The target is acyl carrier protein from Helicobacter.

Target sequence: MENTIEKRIYRILSSVLDMCVDESTHICMENCEQWSSLAHIDIVMSVEEEFGICFKESDLASIVSQESLILKVQEILSHNKKAL

Starting antibody Fv, with heavy (HC) and light (LC) chains each numbered sequentially: VH: EVQLLESGGGLVQPGGSLRLSCAASGFTFSSALMSWVRQAPGKGLEWVSSIWSGANFIYYADSVKGRFTISRDNSKNTLYLQMNSLRAEDTAVYYCARPNYEGETGERLGFVWGQGTTVTVSS VL: QAVLTQPASLSASPGASASLTCTLRSGINVGLKTIYWYQQKPGSPPQYLLRYKSDDVKQQGSGVPSRFSGSKDASANAGILLISGLQSEDEADYYCMIRRVLVLVFGGGTKLTVL

This is the structural model for those sequences.
Amino acid sequence: MENTIEKRIYRILSSVLDMCVDESTHICMENCEQWSSLAHIDIVMSVEEEFGICFKESDLASIVSQESLILKVQEILSHNKKAL
Amino acid sequence: EVQLLESGGGLVQPGGSLRLSCAASGFTFSSALMSWVRQAPGKGLEWVSSIWSGANFIYYADSVKGRFTISRDNSKNTLYLQMNSLRAEDTAVYYCARPNYEGETGERLGFVWGQGTTVTVSS
Amino acid sequence: QAVLTQPASLSASPGASASLTCTLRSGINVGLKTIYWYQQKPGSPPQYLLRYKSDDVKQQGSGVPSRFSGSKDASANAGILLISGLQSEDEADYYCMIRRVLVLVFGGGTKLTVL
Repeated sequence: MENTIEKRIYRILSSVLDMCVDESTHICMENCEQWSSLAHIDIVMSVEEEFGICFKESDLASIVSQESLILKVQEILSHNKKAL
Repeated sequence: EVQLLESGGGLVQPGGSLRLSCAASGFTFSSALMSWVRQAPGKGLEWVSSIWSGANFIYYADSVKGRFTISRDNSKNTLYLQMNSLRAEDTAVYYCARPNYEGETGERLGFVWGQGTTVTVSS
Repeated sequence: QAVLTQPASLSASPGASASLTCTLRSGINVGLKTIYWYQQKPGSPPQYLLRYKSDDVKQQGSGVPSRFSGSKDASANAGILLISGLQSEDEADYYCMIRRVLVLVFGGGTKLTVL
């Protein structure tokens, strides 16, 4: 319930970026200086660890905002259920 | 099935050079974090170097900086470690490693290792 | 100061339990890290056992018996590998590992002896 996909991602982003991230913050790499290339690596790998997923190379360029990250995680988890 | 096969080890004199290779199969190589980890005889595991996302980000242990160069060739699914100015303390089994996943998009498993290739630096 | 500290050795009897600790350096919060555990027998590469971040985020390696489990002691800033029902085949070196961005950080390892 409180551990929705969105809330778990907000916690990861908040931790890596050392800031408060929630549904109202609308951050991305372009508008958030703390979201450096190094932070991006840590975010991507932390999300993979949290959800037990693997991002494809084609996904890496598109998962650069809190919204696109949430959508991609939702897409991957939905696809994994269908594959089962 | 994910497979990692290291090669290129051997006996070399101090100051010499070797190039290690790790042939990878069974996963999408180009996006994977790839690492070299070594283990000296009777010692624990020591991280050597990592490379992520086609060579965009590279890190080295202090003990090998300036002497070792990690690289990858995504067209050949091969990870490399160029080792120059070798020293006796570089004697070890060298493993390549990557994060492992159940299938292409499944649950994250642990890190998977190759069988290792042995480097001996001796006069 | 070492990033991960493990006791060098530990002994326990067959059938008993062993609790192997992996203490993180001050400044690295164990609650935020996934702790990976590996078993290594002489002459073999390390073998993945399990990973543990929390009871909701953990994973048992394929073929790893359920008597192996992970946990954490937040007050000690430590990850824990519990091995219950010890068998002679559990005698091995055990390593913990965390990922710091691209860096794989290993503990020094614990040699478990089953007497």

All structures and binding effects described here are computed predictions rather than measurements.

The first round combines HC S31N with LC R99F. In the starting template, HC Ser31 rests against target Glu57, while LC Arg99 forms salt bridges with target Asp42 and Glu49 and lies against Met45. With both installed, the design is predicted to be a far inferior binder. No reliable pose emerges, but phenylalanine cannot pair with the two carboxylates, which plausibly contributes.

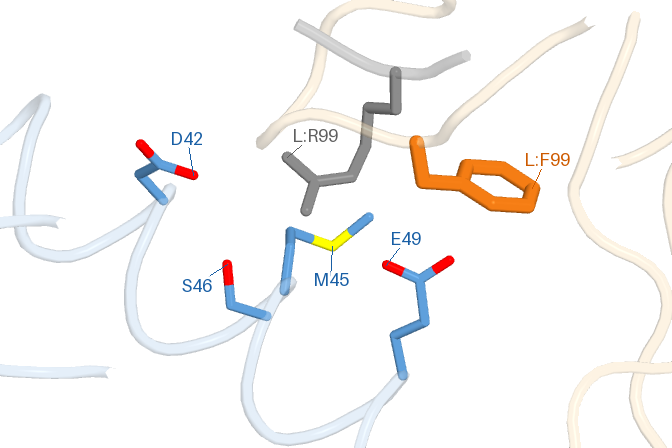
LC R99F is shown near target Asp42, Met45 and Glu49, with the old side chain gray, the new one orange and target residues blue. The close-ups each come from a single predicted structure, whose polar contacts are dashed; the text goes by what most predictions agree on, which may be fewer bonds.

Round two pairs HC R108D with LC R99G, replacing an arginine that shares a backbone hydrogen bond with target Gly52 and the one that bridges target Asp42 and Glu49. When these substitutions are made, predicted binding goes down sharply. The complex cannot be placed with confidence. Removing two positive charges and adding a negative one probably suits this acidic surface poorly.

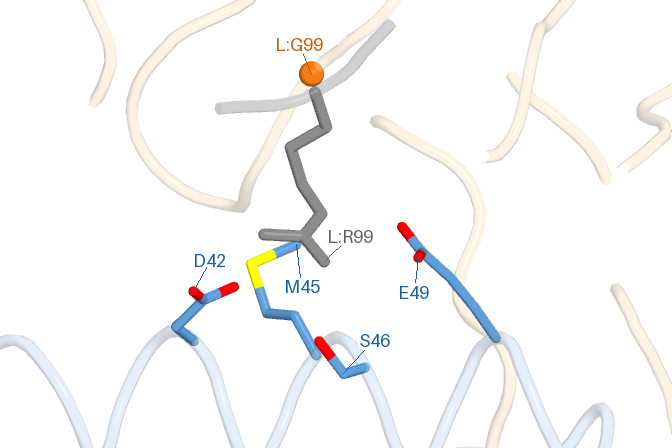
LC R99G is overlaid on the template's pose beside target Asp42, Met45 and Glu49.

Round three tests HC F57Y and LC V57T. HC Phe57 contacts target Ser37 and Ile41, and LC Val57 contacts target Glu50. For this pair, modelled binding is essentially unaffected, and the template stays. The tyrosine keeps Ile41 but loses Ser37, while the threonine remains against Glu50 and adds a hydrogen bond to it. Both roughly preserve side-chain shape, and the new bond may merely replace one with water.

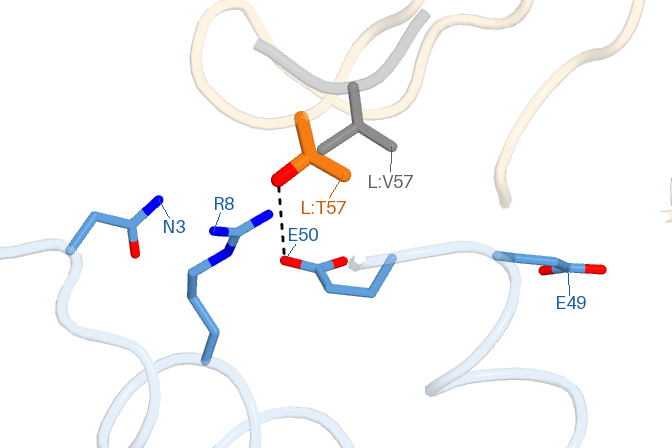
LC V57T appears with target Asn3, Arg8, Glu49 and Glu50.

Round four introduces HC L33M and LC Y36A, where the leucine sits against target Met45 and the tyrosine grazes target Glu49. So altered, the antibody is expected to be a much poorer binder. Its pose is uncertain. Removing the ring may leave neighbouring loops unsupported, or the flexible methionine may fit less well.

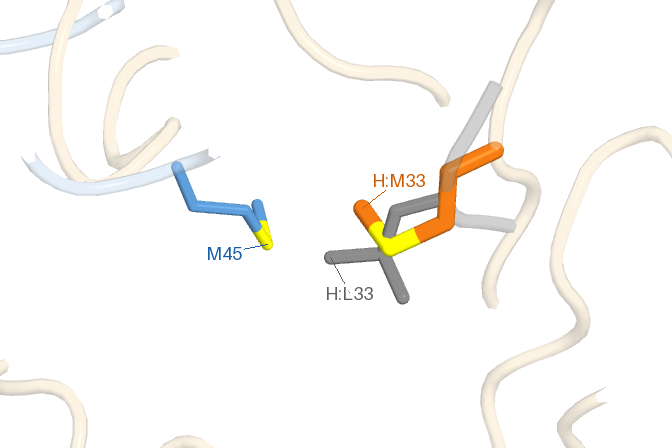
HC L33M is superimposed on the template's pose next to target Met45.

In round five, HC S31R and LC V57D replace residues touching target Glu57 and Glu50, respectively. Computed binding falls steeply, with no dependable structure to inspect. An aspartate beside target Glu50 could be repelled, although the bulky arginine may also be responsible.

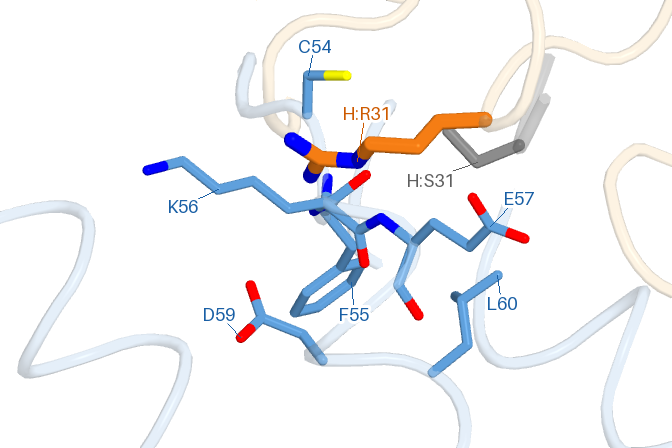
HC S31R is laid onto the template's pose near target Phe55, Lys56 and Glu57.

Round six joins HC P99M, at a CDR-H3 position without persistent target contact, to LC V57Q, at the valine beside target Glu50. Here predicted binding suffers badly. The geometry is unresolved, so contacts offer no explanation, though losing proline might loosen the loop.

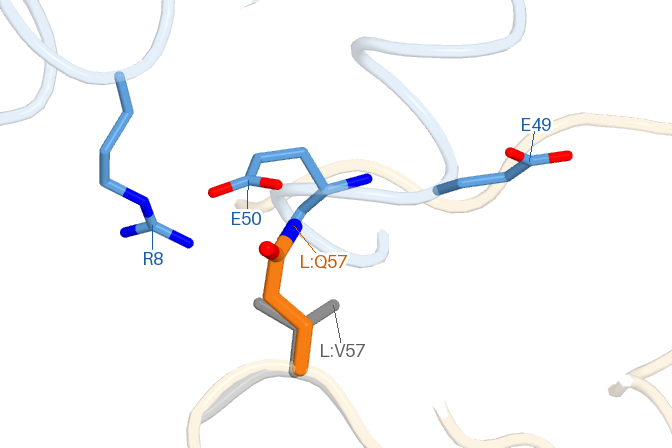
LC V57Q is placed on the template's pose with target Arg8, Glu49 and Glu50.

Round seven combines HC R108Y with LC V57T, changing the residues that meet target Gly52 and Glu50, respectively. With these in place, the model gives a far inferior binder and no trustworthy pose. Because LC V57T is tolerated in round three, suspicion falls on HC R108Y. Tyrosine could make the same backbone bond, so the arginine's charge or its influence on loop shape may matter.

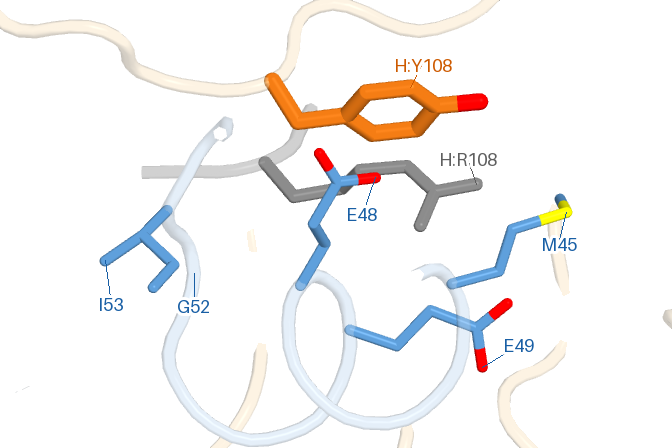
HC R108Y is drawn with target Glu48, Glu49 and Gly52.

Round eight makes LC T34R and LC R99H. The threonine only brushes target Glu49, whereas LC Arg99 pairs with both that residue and target Asp42. With these substitutions, expected binding goes down heavily, and no clear arrangement is found. Histidine is shorter and mostly neutral, and a new arginine nearby apparently does not compensate.

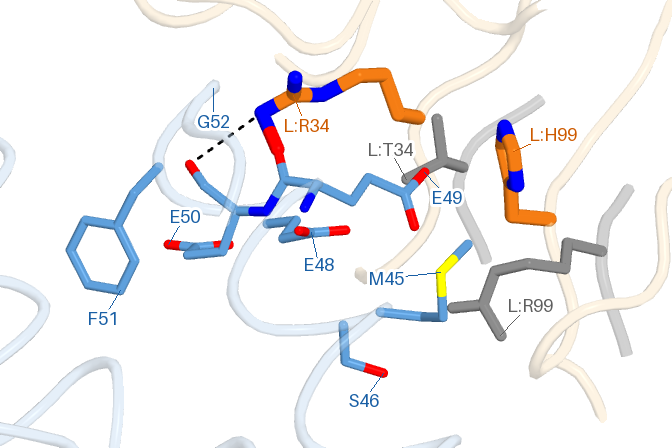
LC R99H and LC T34R are shown with target Met45, Glu49 and Glu50.

Round nine couples HC S30N, at a serine in marginal contact with target Glu57, with LC R99Y, at the salt-bridging arginine. In this case, modelled binding suffers greatly and the pose is undetermined. Every replacement of LC Arg99 accompanies a large loss, suggesting a need for its charge and reach, although none is tested alone.

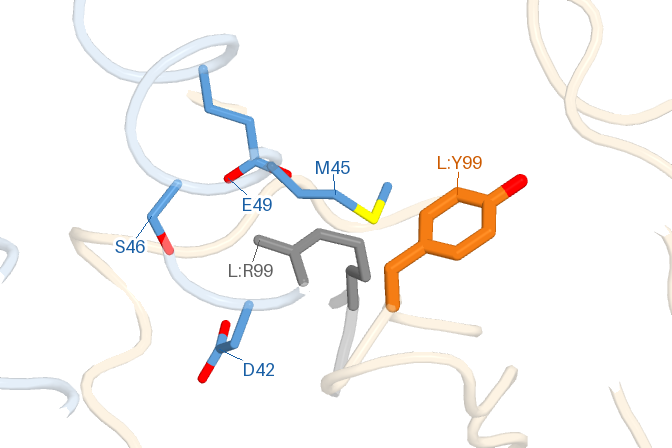
LC R99Y appears beside target Asp42, Ser46 and Glu49.

Round ten applies HC L33M and HC W52L. HC Leu33 touches target Met45, and HC Trp52 covers target Ile41, Val44 and Leu60. The resulting design is predicted to be a much weaker binder. No convincing complex forms, perhaps because leucine cannot span the hydrophobic patch as the broad indole does.

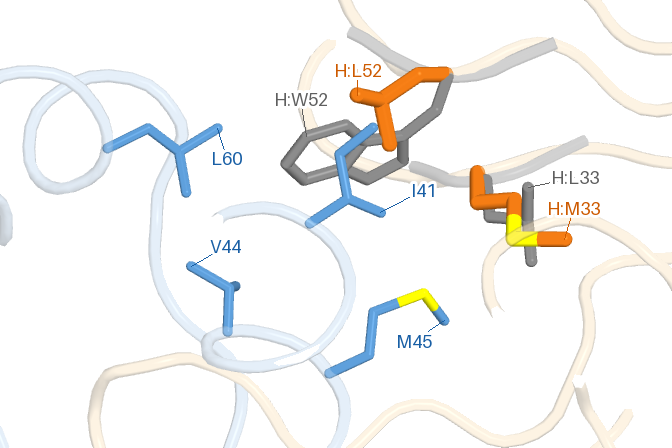
HC W52L and HC L33M are overlaid on the template's pose against target Ile41, Val44, Met45 and Leu60.

Round eleven pairs HC W52L, over that same patch, with HC E104V, at a glutamate lacking stable target contact. When both are made, computed binding drops a long way, leaving no credible pose. The loss of the aromatic ring, shared with round ten, is the simplest explanation, though the partner substitutions may contribute.

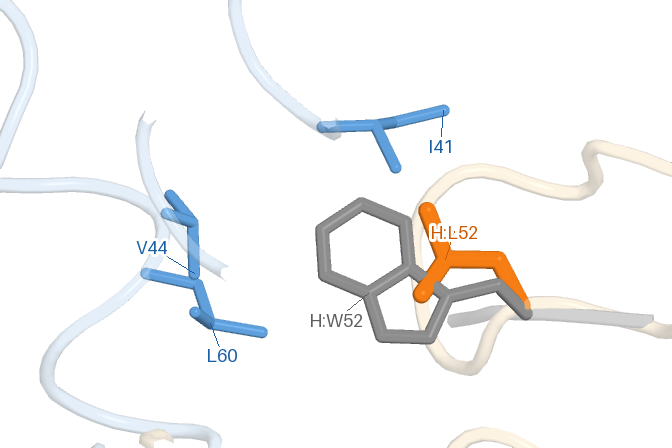
HC W52L is set on the template's pose near target Ile41, Val44 and Leu60.

Round twelve introduces HC G54V and LC T34F. The glycine has no lasting contact with the target, and the threonine skims target Glu49. For this pair, predicted binding improves greatly, and the variant becomes the template. HC Val54 now meets target Glu57 and Leu60, while LC Phe34 lies along target Glu49 and Glu50. The pose shifts, bringing HC Trp52 onto target Met45 and HC Tyr101 onto target Gly52, and drawing LC Val57 off target Glu50. Both larger side chains probably fill unused space, packing against leucine or the methylene groups of the glutamates, but their shares cannot be separated.

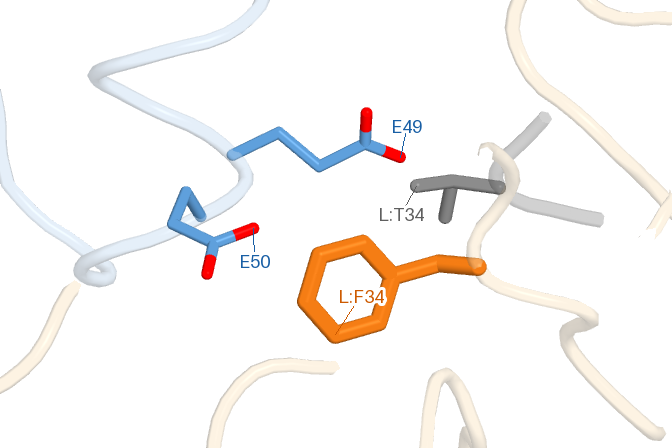
LC T34F is shown with target Glu49 and Glu50.

Round thirteen tests HC W52Y and LC L32V on this template. The tryptophan contacts target Ile41, Val44, Met45 and Leu60, and the leucine just reaches target Ser15. With both installed, the design is predicted to be a superior binder, and it becomes the template. HC Tyr52 gives up Val44 and Leu60 but keeps Ile41 and Met45, and it both touches and hydrogen-bonds to target Glu48. LC Val32 remains peripheral. An aromatic ring with a well-placed hydroxyl is the likelier source of the gain, though it is not isolated.

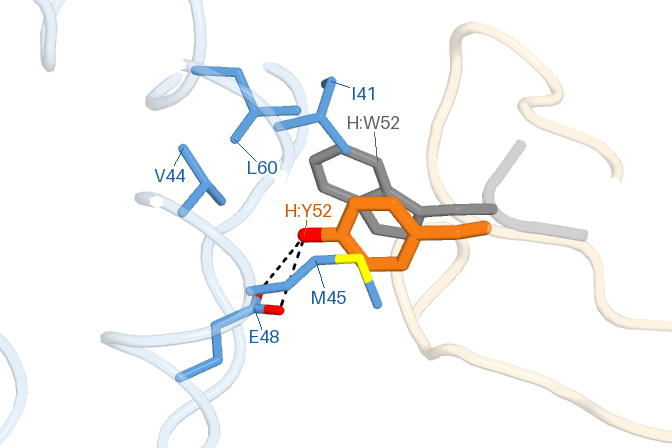
HC W52Y is drawn among target Ile41, Val44, Met45, Glu48 and Leu60.

Round fourteen makes HC S31D and LC F34W. The serine now hydrogen-bonds to the backbone of target Phe55, and the phenylalanine rests on target Glu49 and Glu50. After these substitutions, expected binding goes down steeply, and neither is kept. The pose is unreliable. Aspartate may forfeit the hydrogen bond while adding charge near target Glu57, and tryptophan may be too large.

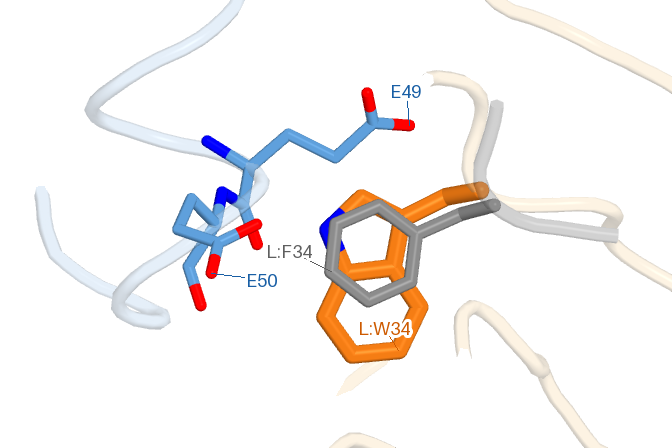
LC F34W appears next to target Glu49 and Glu50.

Round fifteen combines HC L33V with HC Y52A. Both original residues touch target Met45, and the tyrosine also engages target Ile41 and Glu48. Here modelled binding suffers severely. In a shifted pose, HC Val33 still reaches Met45, but HC Ala52 holds no consistent contact, pointing to the missing ring and hydroxyl as the probable cause.

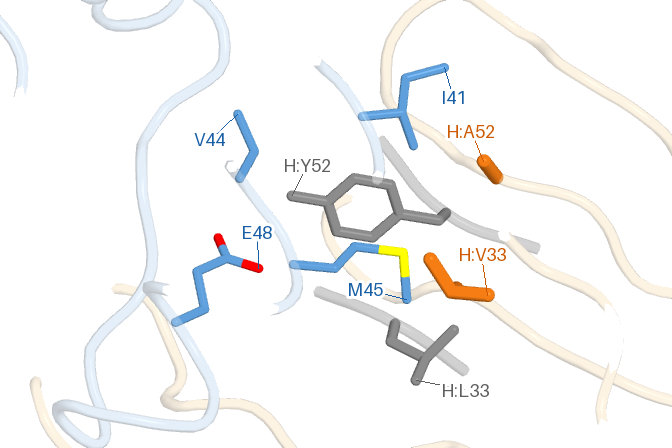
HC Y52A and HC L33V are shown with target Ile41, Val44, Met45 and Glu48.

The best design is the template from round thirteen, which carries HC W52Y, HC G54V, LC L32V and LC T34F. It has a confidently modelled interface and is predicted to bind far better than the start.

Final sequence: VH: EVQLLESGGGLVQPGGSLRLSCAASGFTFSSALMSWVRQAPGKGLEWVSSIYSVANFIYYADSVKGRFTISRDNSKNTLYLQMNSLRAEDTAVYYCARPNYEGETGERLGFVWGQGTTVTVSS VL: QAVLTQPASLSASPGASASLTCTLRSGINVGVKFIYWYQQKPGSPPQYLLRYKSDDVKQQGSGVPSRFSGSKDASANAGILLISGLQSEDEADYYCMIRRVLVLVFGGGTKLTVL

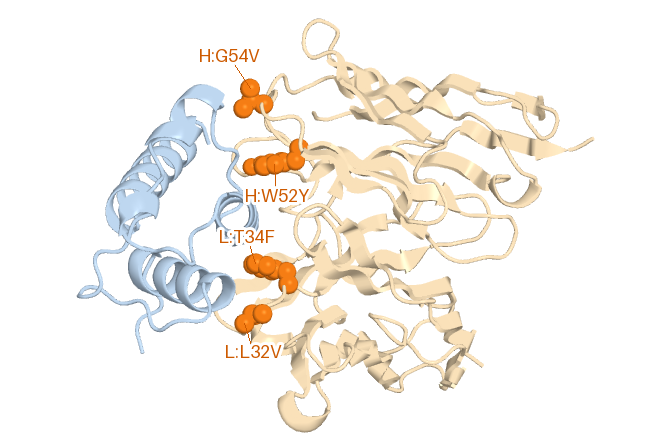
The whole final complex shows the target in pale blue, the binder in pale orange and the side chains that differ from the start as orange spheres.

Against this target, the predictions favor positive charge facing the acidic helix, with LC Arg99 pairing with target Asp42 and Glu49, and LC Lys53 with target Glu50. They favor hydrophobic cover for target Ile41 and Met45, supplied by HC Leu33, HC Phe57, LC Leu102 and an aromatic residue at HC position 52, preferably a tyrosine that also bonds to target Glu48. A compact hydrophobic residue at HC position 54 and phenylalanine at LC position 34 are favored together. Small, polar HC Ser31 bonds to the backbone of target Phe55, while CDR-H3 lies against target Gly52.

With the caveat that every substitution is tested in a pair, the predictions disfavor replacing LC Arg99 or HC Arg108, removing the ring at HC position 52, enlarging LC Phe34 to tryptophan, and placing new acidic side chains near the target's glutamates.